User: The target is a ProQ/FINO family protein from Thiothrix: MNGFNVWLNFQPLALGIDKDLFKLVNDEQFPGGSKKVVQKVLKMHTRHGRYLAALVQGGERYQLEGVINGVVSEPERLWAAEKIKARQ

The starting nanobody, numbered sequentially along its chain: QVQLVETGGGLVQAGGSLRLSCAASGNISKFDILGWYRQAPGKQRELVAAITGDGRATYADSVQGRFTISRDNAKNAVYLQMNSLTPEDTAVYFCNATRFLLGVYYRPEQYWGQGTQVTVSS

Predicted complex (target, then binder):
Amino acid sequence: MNGFNVWLNFQPLALGIDKDLFKLVNDEQFPGGSKKVVQKVLKMHTRHGRYLAALVQGGERYQLEGVINGVVSEPERLWAAEKIKARQ
Amino acid sequence: QVQLVETGGGLVQAGGSLRLSCAASGNISKFDILGWYRQAPGKQRELVAAITGDGRATYADSVQGRFTISRDNAKNAVYLQMNSLTPEDTAVYFCNATRFLLGVYYRPEQYWGQGTQVTVSS
């Protein structure tokens, strides 16, 4: 994930980004067996307080290379706000 | 697998009220968001209201202050109280239940009702 500004800045990610991450990891390090690693990394990243705050602000979703692909929906913003409050 | 069935639609005069109900065939407490959407002829489906498990709600600007979403987990039901109706509220209204699996990077698991017609006459 190093070198991707979308990831480093906790910007909202495109839905289905796990498939793009799986290809990246599989091409470089873990052929055929890296799906669980990708899911764990995404779970950790998308549960981060900075990511949840980005969802609350809303706006565009991004592929890793910065291409816009989707928007954060109003229900997703509401869900993220609930998750932030539950941590307090 | 959950089935959603909307009731309470119909014809109403402008300024009138309706209460929509959505009955679920299963436990609604497992869903992260319950909501109402509407679709007028020739238009795209739009969010009307959504509610979280802890009762936090959001509304479209066009219905804010006139509509109230609520949920009853014991009855597996979601409601939409619609007051001060105008002809622009005429649409098919759909109930939706949404679950965000593994955070919000997968397409969410969603279930839709078949819809109920609301017609507001001038």
């Amino acid at each position: 994930m190093n070198g991707f500004n979308v990831w480093l800045n906790f910007q909202p990610l495109a839905l289905g980004i796990d498939k793009d991450l799986f290809k990246l990891v599989n091409d470089e390090q873990f052929p055929g067996g890296s799906k669980k690693v990708v899911q764990k990394v995404l779970k950790m990243h998308t549960r981060h307080g900075r990511y949840l705050a980005a969802l609350v602000q809303g706006g565009e979703r991004y592929q890793l290379e910065g291409v816009i692909n989707g928007v954060v929906s109003e229900p997703e913003r509401l869900w993220a706000a609930e998750k932030i409050k539950a941590r307090q | 697998q959950v089935q959603l069935v909307e009731t309470g639609g119909g014809l109403v005069q402008a300024g009138g009220s309706l209460r929509l109900s959505c009955a679920a065939s299963g436990n609604i407490s497992k869903f992260d968001i319950l909501g109402w959407y509407r679709q007028a002829p020739g238009k795209q489906r739009e969010l009307v209201a959504a509610i979280t498990g802890d009762g936090r709600a959001t509304y479209a600007d066009s219905v804010q202050g006139r509509f109230t979403i609520s949920r009853d987990n014991a009855k597996n039901a979601v409601y939409l109280q619609m007051n001060s109706l105008t002809p622009e509220d005429t649409a098919v209204y759909f109930c939706n239940a949404t679950r965000f699996l593994l955070g919000v990077y997968y397409r969410p698991e969603q279930y839709w009702g078949q819809g109920t017609q609301v017609t507001v006459s001038s």

All structures and binding outcomes here come from prediction, and nothing is measured.

What does D to S at position 54 do?

Reply: It outperforms the starting design in silico and becomes the template. In the binder's CDR2, D54 puts a negative charge beside the target's E82. S54 keeps the backbone hydrogen bond to E82 and adds another, so trading repulsion for a hydroxyl probably explains the gain.

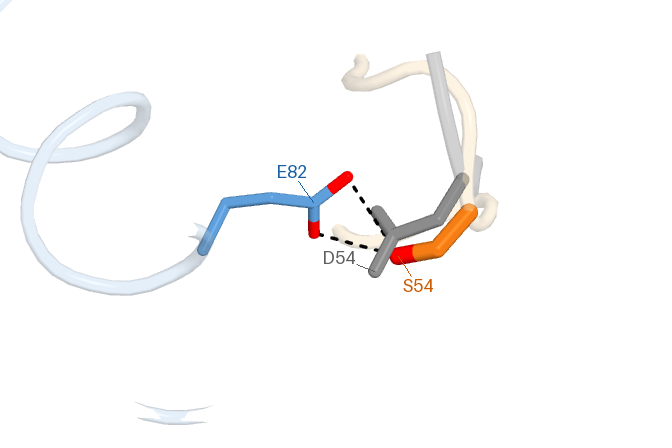
D to S at position 54 beside target E82, with the old side chain gray, the new one orange and target residues blue. These views use one predicted model apiece and draw its polar contacts as dashes; the description keeps to bonds found in a majority of the models.

User: What about F to D at position 31, G to F at 53 and T to R at 58?

Reply: This mutant ranks higher and is the new template. In CDR1, where F31 has no steady contact, D31 forms a salt bridge with the target's K83. In CDR2, R58 keeps T58's packing on target L78 and adds a salt bridge to E74, despite nearby R77. F53 finds no steady partner. The charge pairs plausibly help, though neither is isolated here.

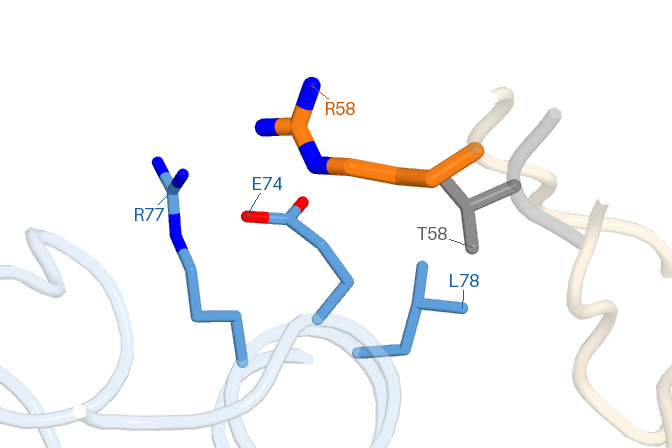
T to R at position 58, with target E74, R77 and L78.

User: And F to L at position 100, G to N at 103 and Y to S at 105?

Reply: These CDR3 edits are predicted to weaken binding sharply, so the template stays. L100 keeps F100's contacts with target E76 and W79 but loses P75. N103 gives up glycine's backbone hydrogen bond to target T46. S105 still reaches target D18 but loses tyrosine's packing on Q39 and L42. Any of these losses could contribute.

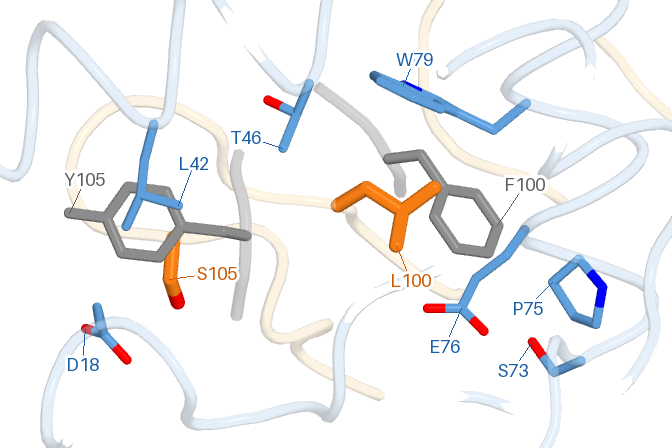
Y to S at position 105 and F to L at 100, with target D18, L42, P75, E76 and W79.

User: How about A to S at position 50, S to T at 54, F to K at 100 and L to K at 101?

Reply: The mutant ranks far lower and is dropped. It has no reliable pose, so its contacts are unknown. In the template, A50 and L101 only graze the target, while S54 bonds to E82 and F100 covers P75, E76 and W79. Replacing that ring with a charge is one suspect.

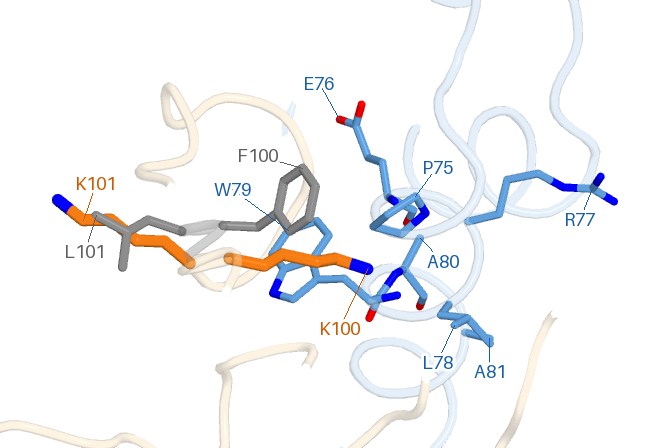
F to K at position 100 and L to K at 101, laid onto the template's pose beside target P75, E76 and W79.

User: What happens with V to G at position 104?

Reply: The ranking holds about level, and the template is unchanged. The binder's V104 only brushes target T46, so there is apparently little to lose. G104 makes a backbone hydrogen bond to target R61 without evident benefit.

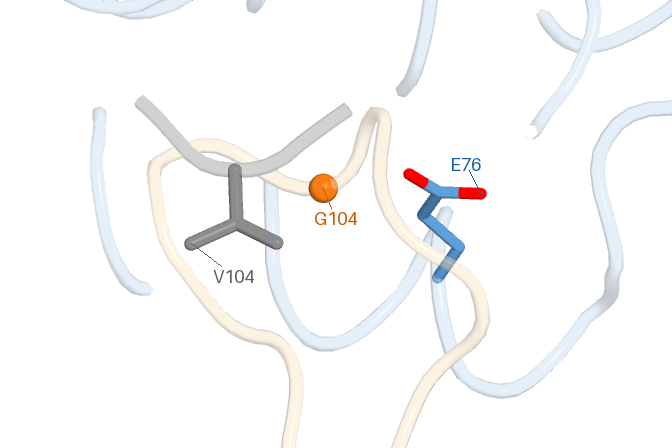
V to G at position 104 near target E76, with the old binder laid onto the new pose.

User: And F to T at position 100?

Reply: It underperforms in silico and is discarded. The binder's F100 spans target P75, E76 and W79, whereas T100 reaches only W79. Other CDR3 residues pick up P75 and E76, but that seems a poor substitute for one broad ring.

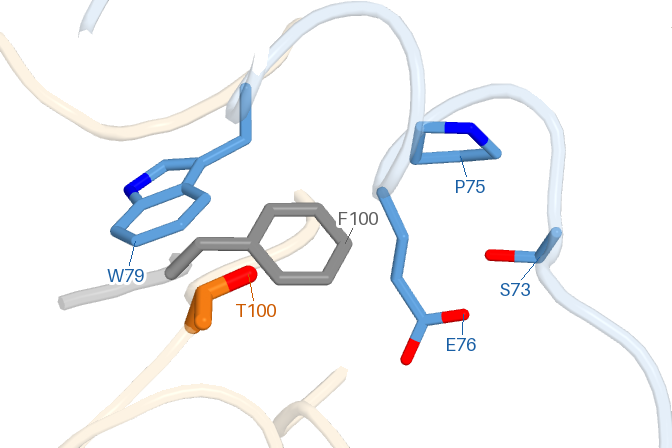
F to T at position 100, with target P75, E76 and W79.

User: What about S to G at position 54, R to L at 56, T to E at 98 and V to G at 104?

Reply: Together they are predicted to strengthen binding, and all enter the template. G54 holds target E82 through its backbone. L56 keeps R56's packing on target L78, shedding both a salt bridge to E82 and a like-charge approach to K85. E98 grazes the target where T98 has no steady contact. G104 now bonds through its backbone to target T46, and the binder's D31 gains a hydrogen bond to W79. No single edit can be credited.

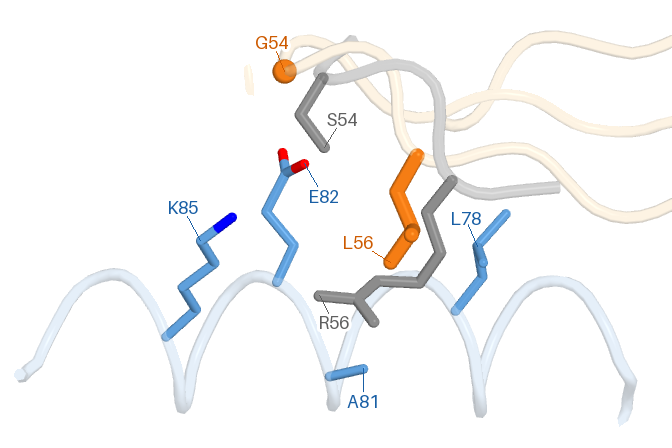
R to L at position 56 and S to G at 54, with target L78, A81, E82 and K85.

User: What does D to G at position 31 do?

Reply: It ranks lower, so D31 stays. Glycine loses both the salt bridge to target K83 and the hydrogen bond to W79, which suggests that the carboxylate matters.

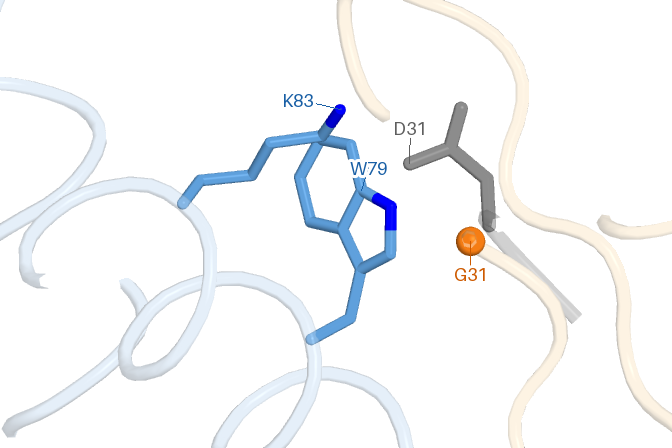
D to G at position 31, with target W79 and K83.

User: And F to D at position 53?

Reply: Predicted binding is about the same, and F53 remains. The phenylalanine hardly meets target E82. D53 gains a backbone hydrogen bond to it but brings a like charge close, and the effects may cancel.

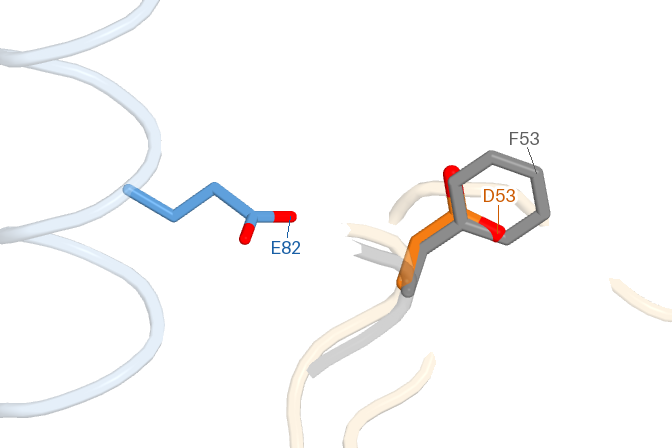
F to D at position 53, with target E82.

User: How about F to N at position 100, L to V at 101 and G to N at 103?

Reply: This mutant underperforms badly in silico and is set aside. N100 retains only target W79 from the ring's contacts, and V101 loses a marginal touch there. N103 still bonds to target T46 and adds packing on R47 and W79, but the binder's L102 comes off R47 and L52. The new contacts apparently cannot replace the lost hydrophobic packing.

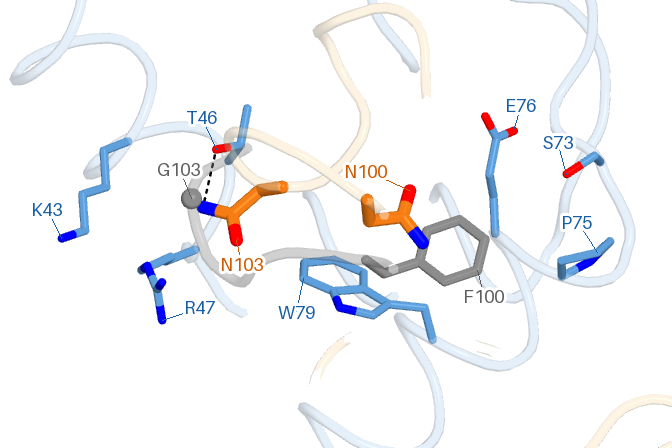
G to N at position 103 and F to N at 100, with target T46, R47, P75, E76 and W79.

User: What about D to F at position 31, L to F at 102 and G to Y at 103?

Reply: Predicted binding weakens greatly, leaving the template in place. F31 loses aspartate's bonds to target W79 and K83. F102 has no steady contact, whereas leucine packs on target R47, L52 and W79. Y103 rests on target K43 and R47, but the backbone bonds from binder positions 103 and 104 to T46 vanish. The rings may be too bulky for this stretch of CDR3.

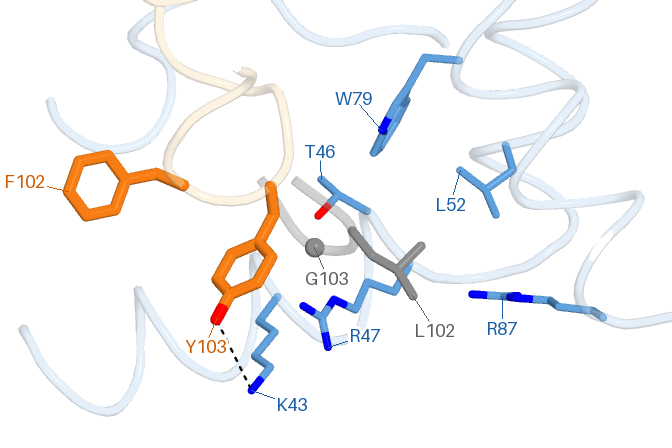
G to Y at position 103 and L to F at 102, with target K43, T46, R47, L52 and W79.

User: And L to P at position 101, G to A at 103 and G to L at 104?

Reply: The mutant ranks lower and is not kept. P101 and A103 make no steady contact. L104 packs on target T46 and W79, but both glycine backbone bonds to T46 are gone, and the binder's L102 leaves R47 and L52. Glycine may permit a turn that more restricted residues resist.

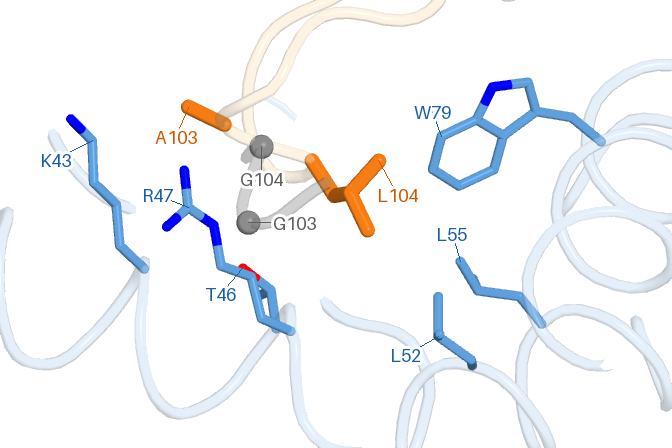
G to L at position 104 and G to A at 103, with target T46, R47, L52 and W79.

User: What happens with Y to R at position 105?

Reply: It is predicted to weaken binding, so Y105 stays. Tyrosine packs on target D18, Q39 and L42 and makes a backbone hydrogen bond with G16. Arginine only skims D18 and Q39, forming no salt bridge. The site seems to prefer a flat ring to a complementary charge.

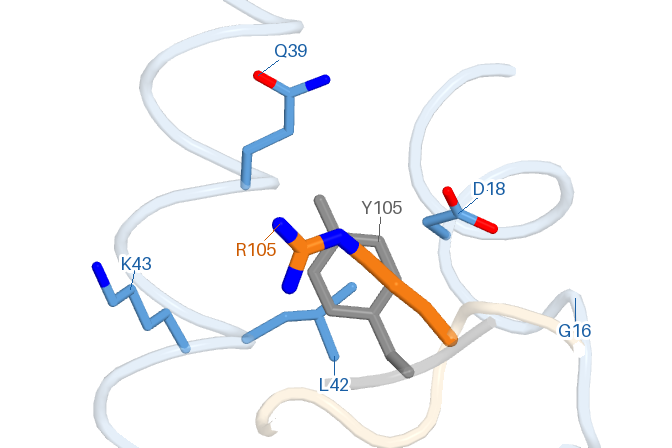
Y to R at position 105, with target G16, D18, Q39 and L42.

User: How about F to Y at position 53, G to D at 103 and Y to H at 105?

Reply: This combination underperforms in silico and is dropped. Y53, like F53, grazes target E82. D103 loses the backbone bond to target T46, and H105 holds none of tyrosine's contacts. The binder's Y106 takes over the bond to target G16, hinting that the loop shifts.

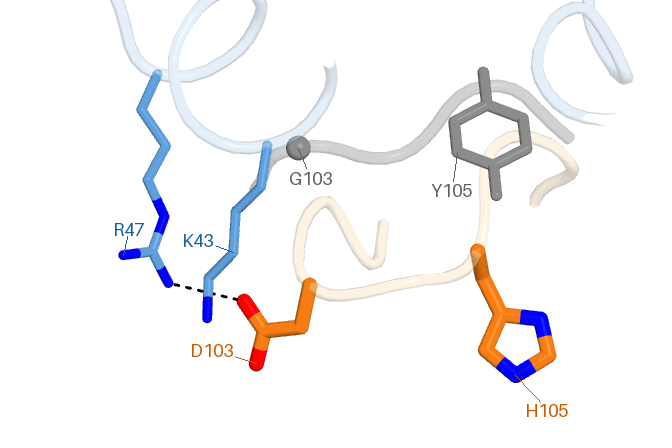
Y to H at position 105 and G to D at 103 near target K43 and R47, with the old binder laid onto the new pose.

User: And L to E at position 102?

Reply: It ranks lower, and L102 is retained. Glutamate forms a salt bridge with target R47 but gives up leucine's packing on R47, L52 and W79. Hydrophobic contact appears to be worth more here.

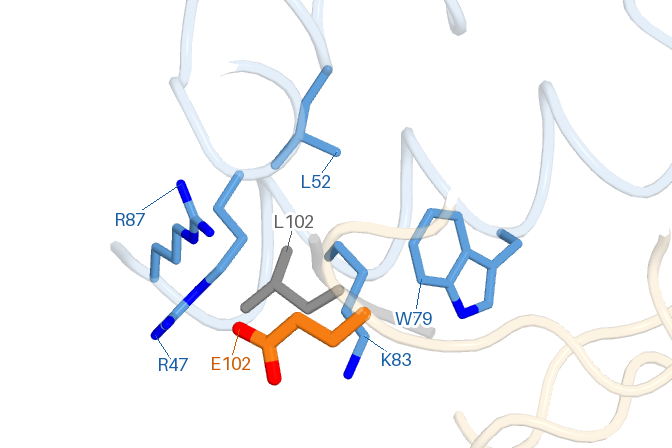
L to E at position 102, with target R47, L52 and W79.

User: What does I to V at position 51 do?

Reply: It makes little difference in silico, so the template stands. Either residue at this CDR2 position only brushes target L78.

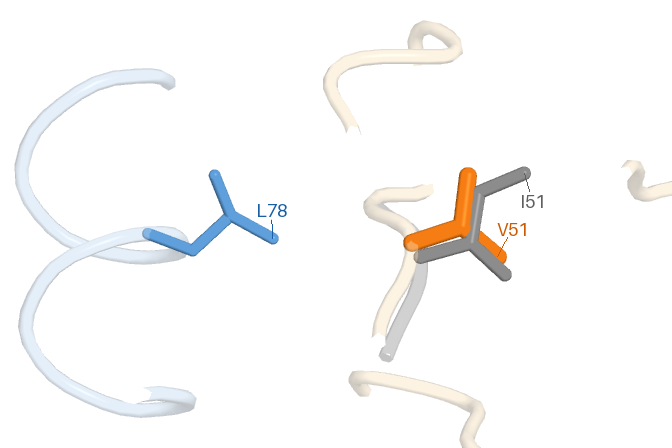
I to V at position 51, with target L78.

User: And I to V at position 33?

Reply: The two rank about equally, and I33 stays. In CDR1, valine preserves isoleucine's packing on target P75 and W79, so the extra carbon seems dispensable.

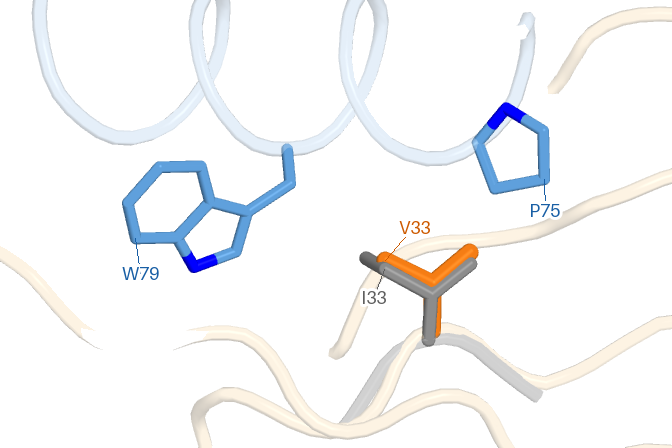
I to V at position 33, with target P75 and W79.

User: What about T to W at position 52?

Reply: It ranks far below the template and is discarded. The binder's T52 packs on target L78 and E82 and hydrogen bonds to E82. With tryptophan no dependable pose emerges, perhaps because the large ring cannot fit.

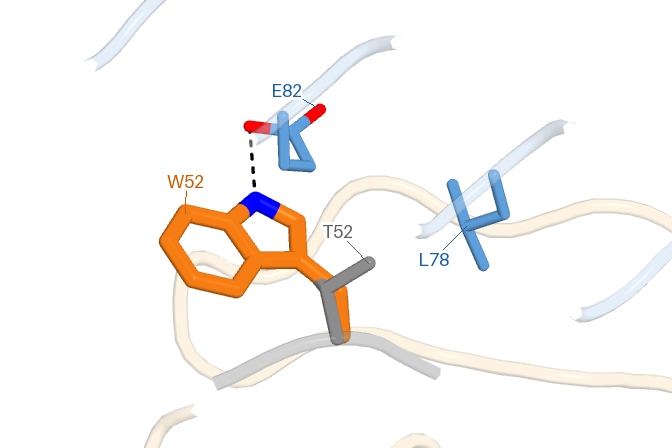
T to W at position 52, with target L78 and E82.

User: And G to D at position 103?

Reply: Predicted binding weakens, so G103 stays. Aspartate gains a salt bridge with target R47 and packs on K43, but both backbone bonds to T46 disappear, and the binder's L102 and Y105 lose some packing. A side chain here probably disturbs the loop.

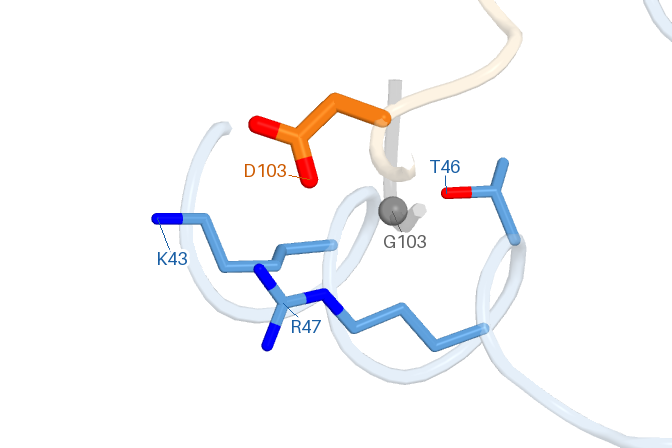
G to D at position 103, with target K43, T46 and R47.

User: Which design is best overall?

Reply: The template carrying D31, F53, G54, L56, R58, E98 and G104 ranks far above the start, with a moderately confident predicted interface.

Its sequence is: QVQLVETGGGLVQAGGSLRLSCAASGNISKDDILGWYRQAPGKQRELVAAITFGGLARYADSVQGRFTISRDNAKNAVYLQMNSLTPEDTAVYFCNAERFLLGGYYRPEQYWGQGTQVTVSS

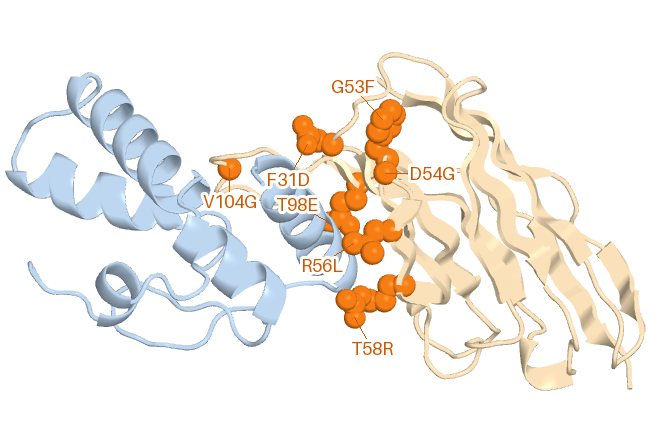
The final complex, with the target pale blue, the binder pale orange and side chains that differ from the start as orange spheres.

User: What does this target want from a binder?

Reply: The predictions favor hydrophobic cover on the target's P75, L78 and W79, flanked by polar bonds. In CDR3, that means phenylalanine at 100, leucine at 102 against target R47, L52 and W79, and tyrosine at 105 against D18, Q39 and L42. Glycine at 103 lets the backbone bond to target T46, while its value at 104 is less certain. In CDR1, they favor aspartate at 31 for target K83 and W79, and isoleucine or valine at 33. In CDR2, they favor threonine at 52 and a small neutral residue at 54 for target E82. R58 pairs with target E74, though its contribution is never isolated. Binder positions 51 and 53 tolerate the edits tried.

They disfavor an acid at 54, bulk at 52, smaller or polar replacements for the rings at 100 and 105, and trading CDR3's packing or backbone bonds for a salt bridge to target R47.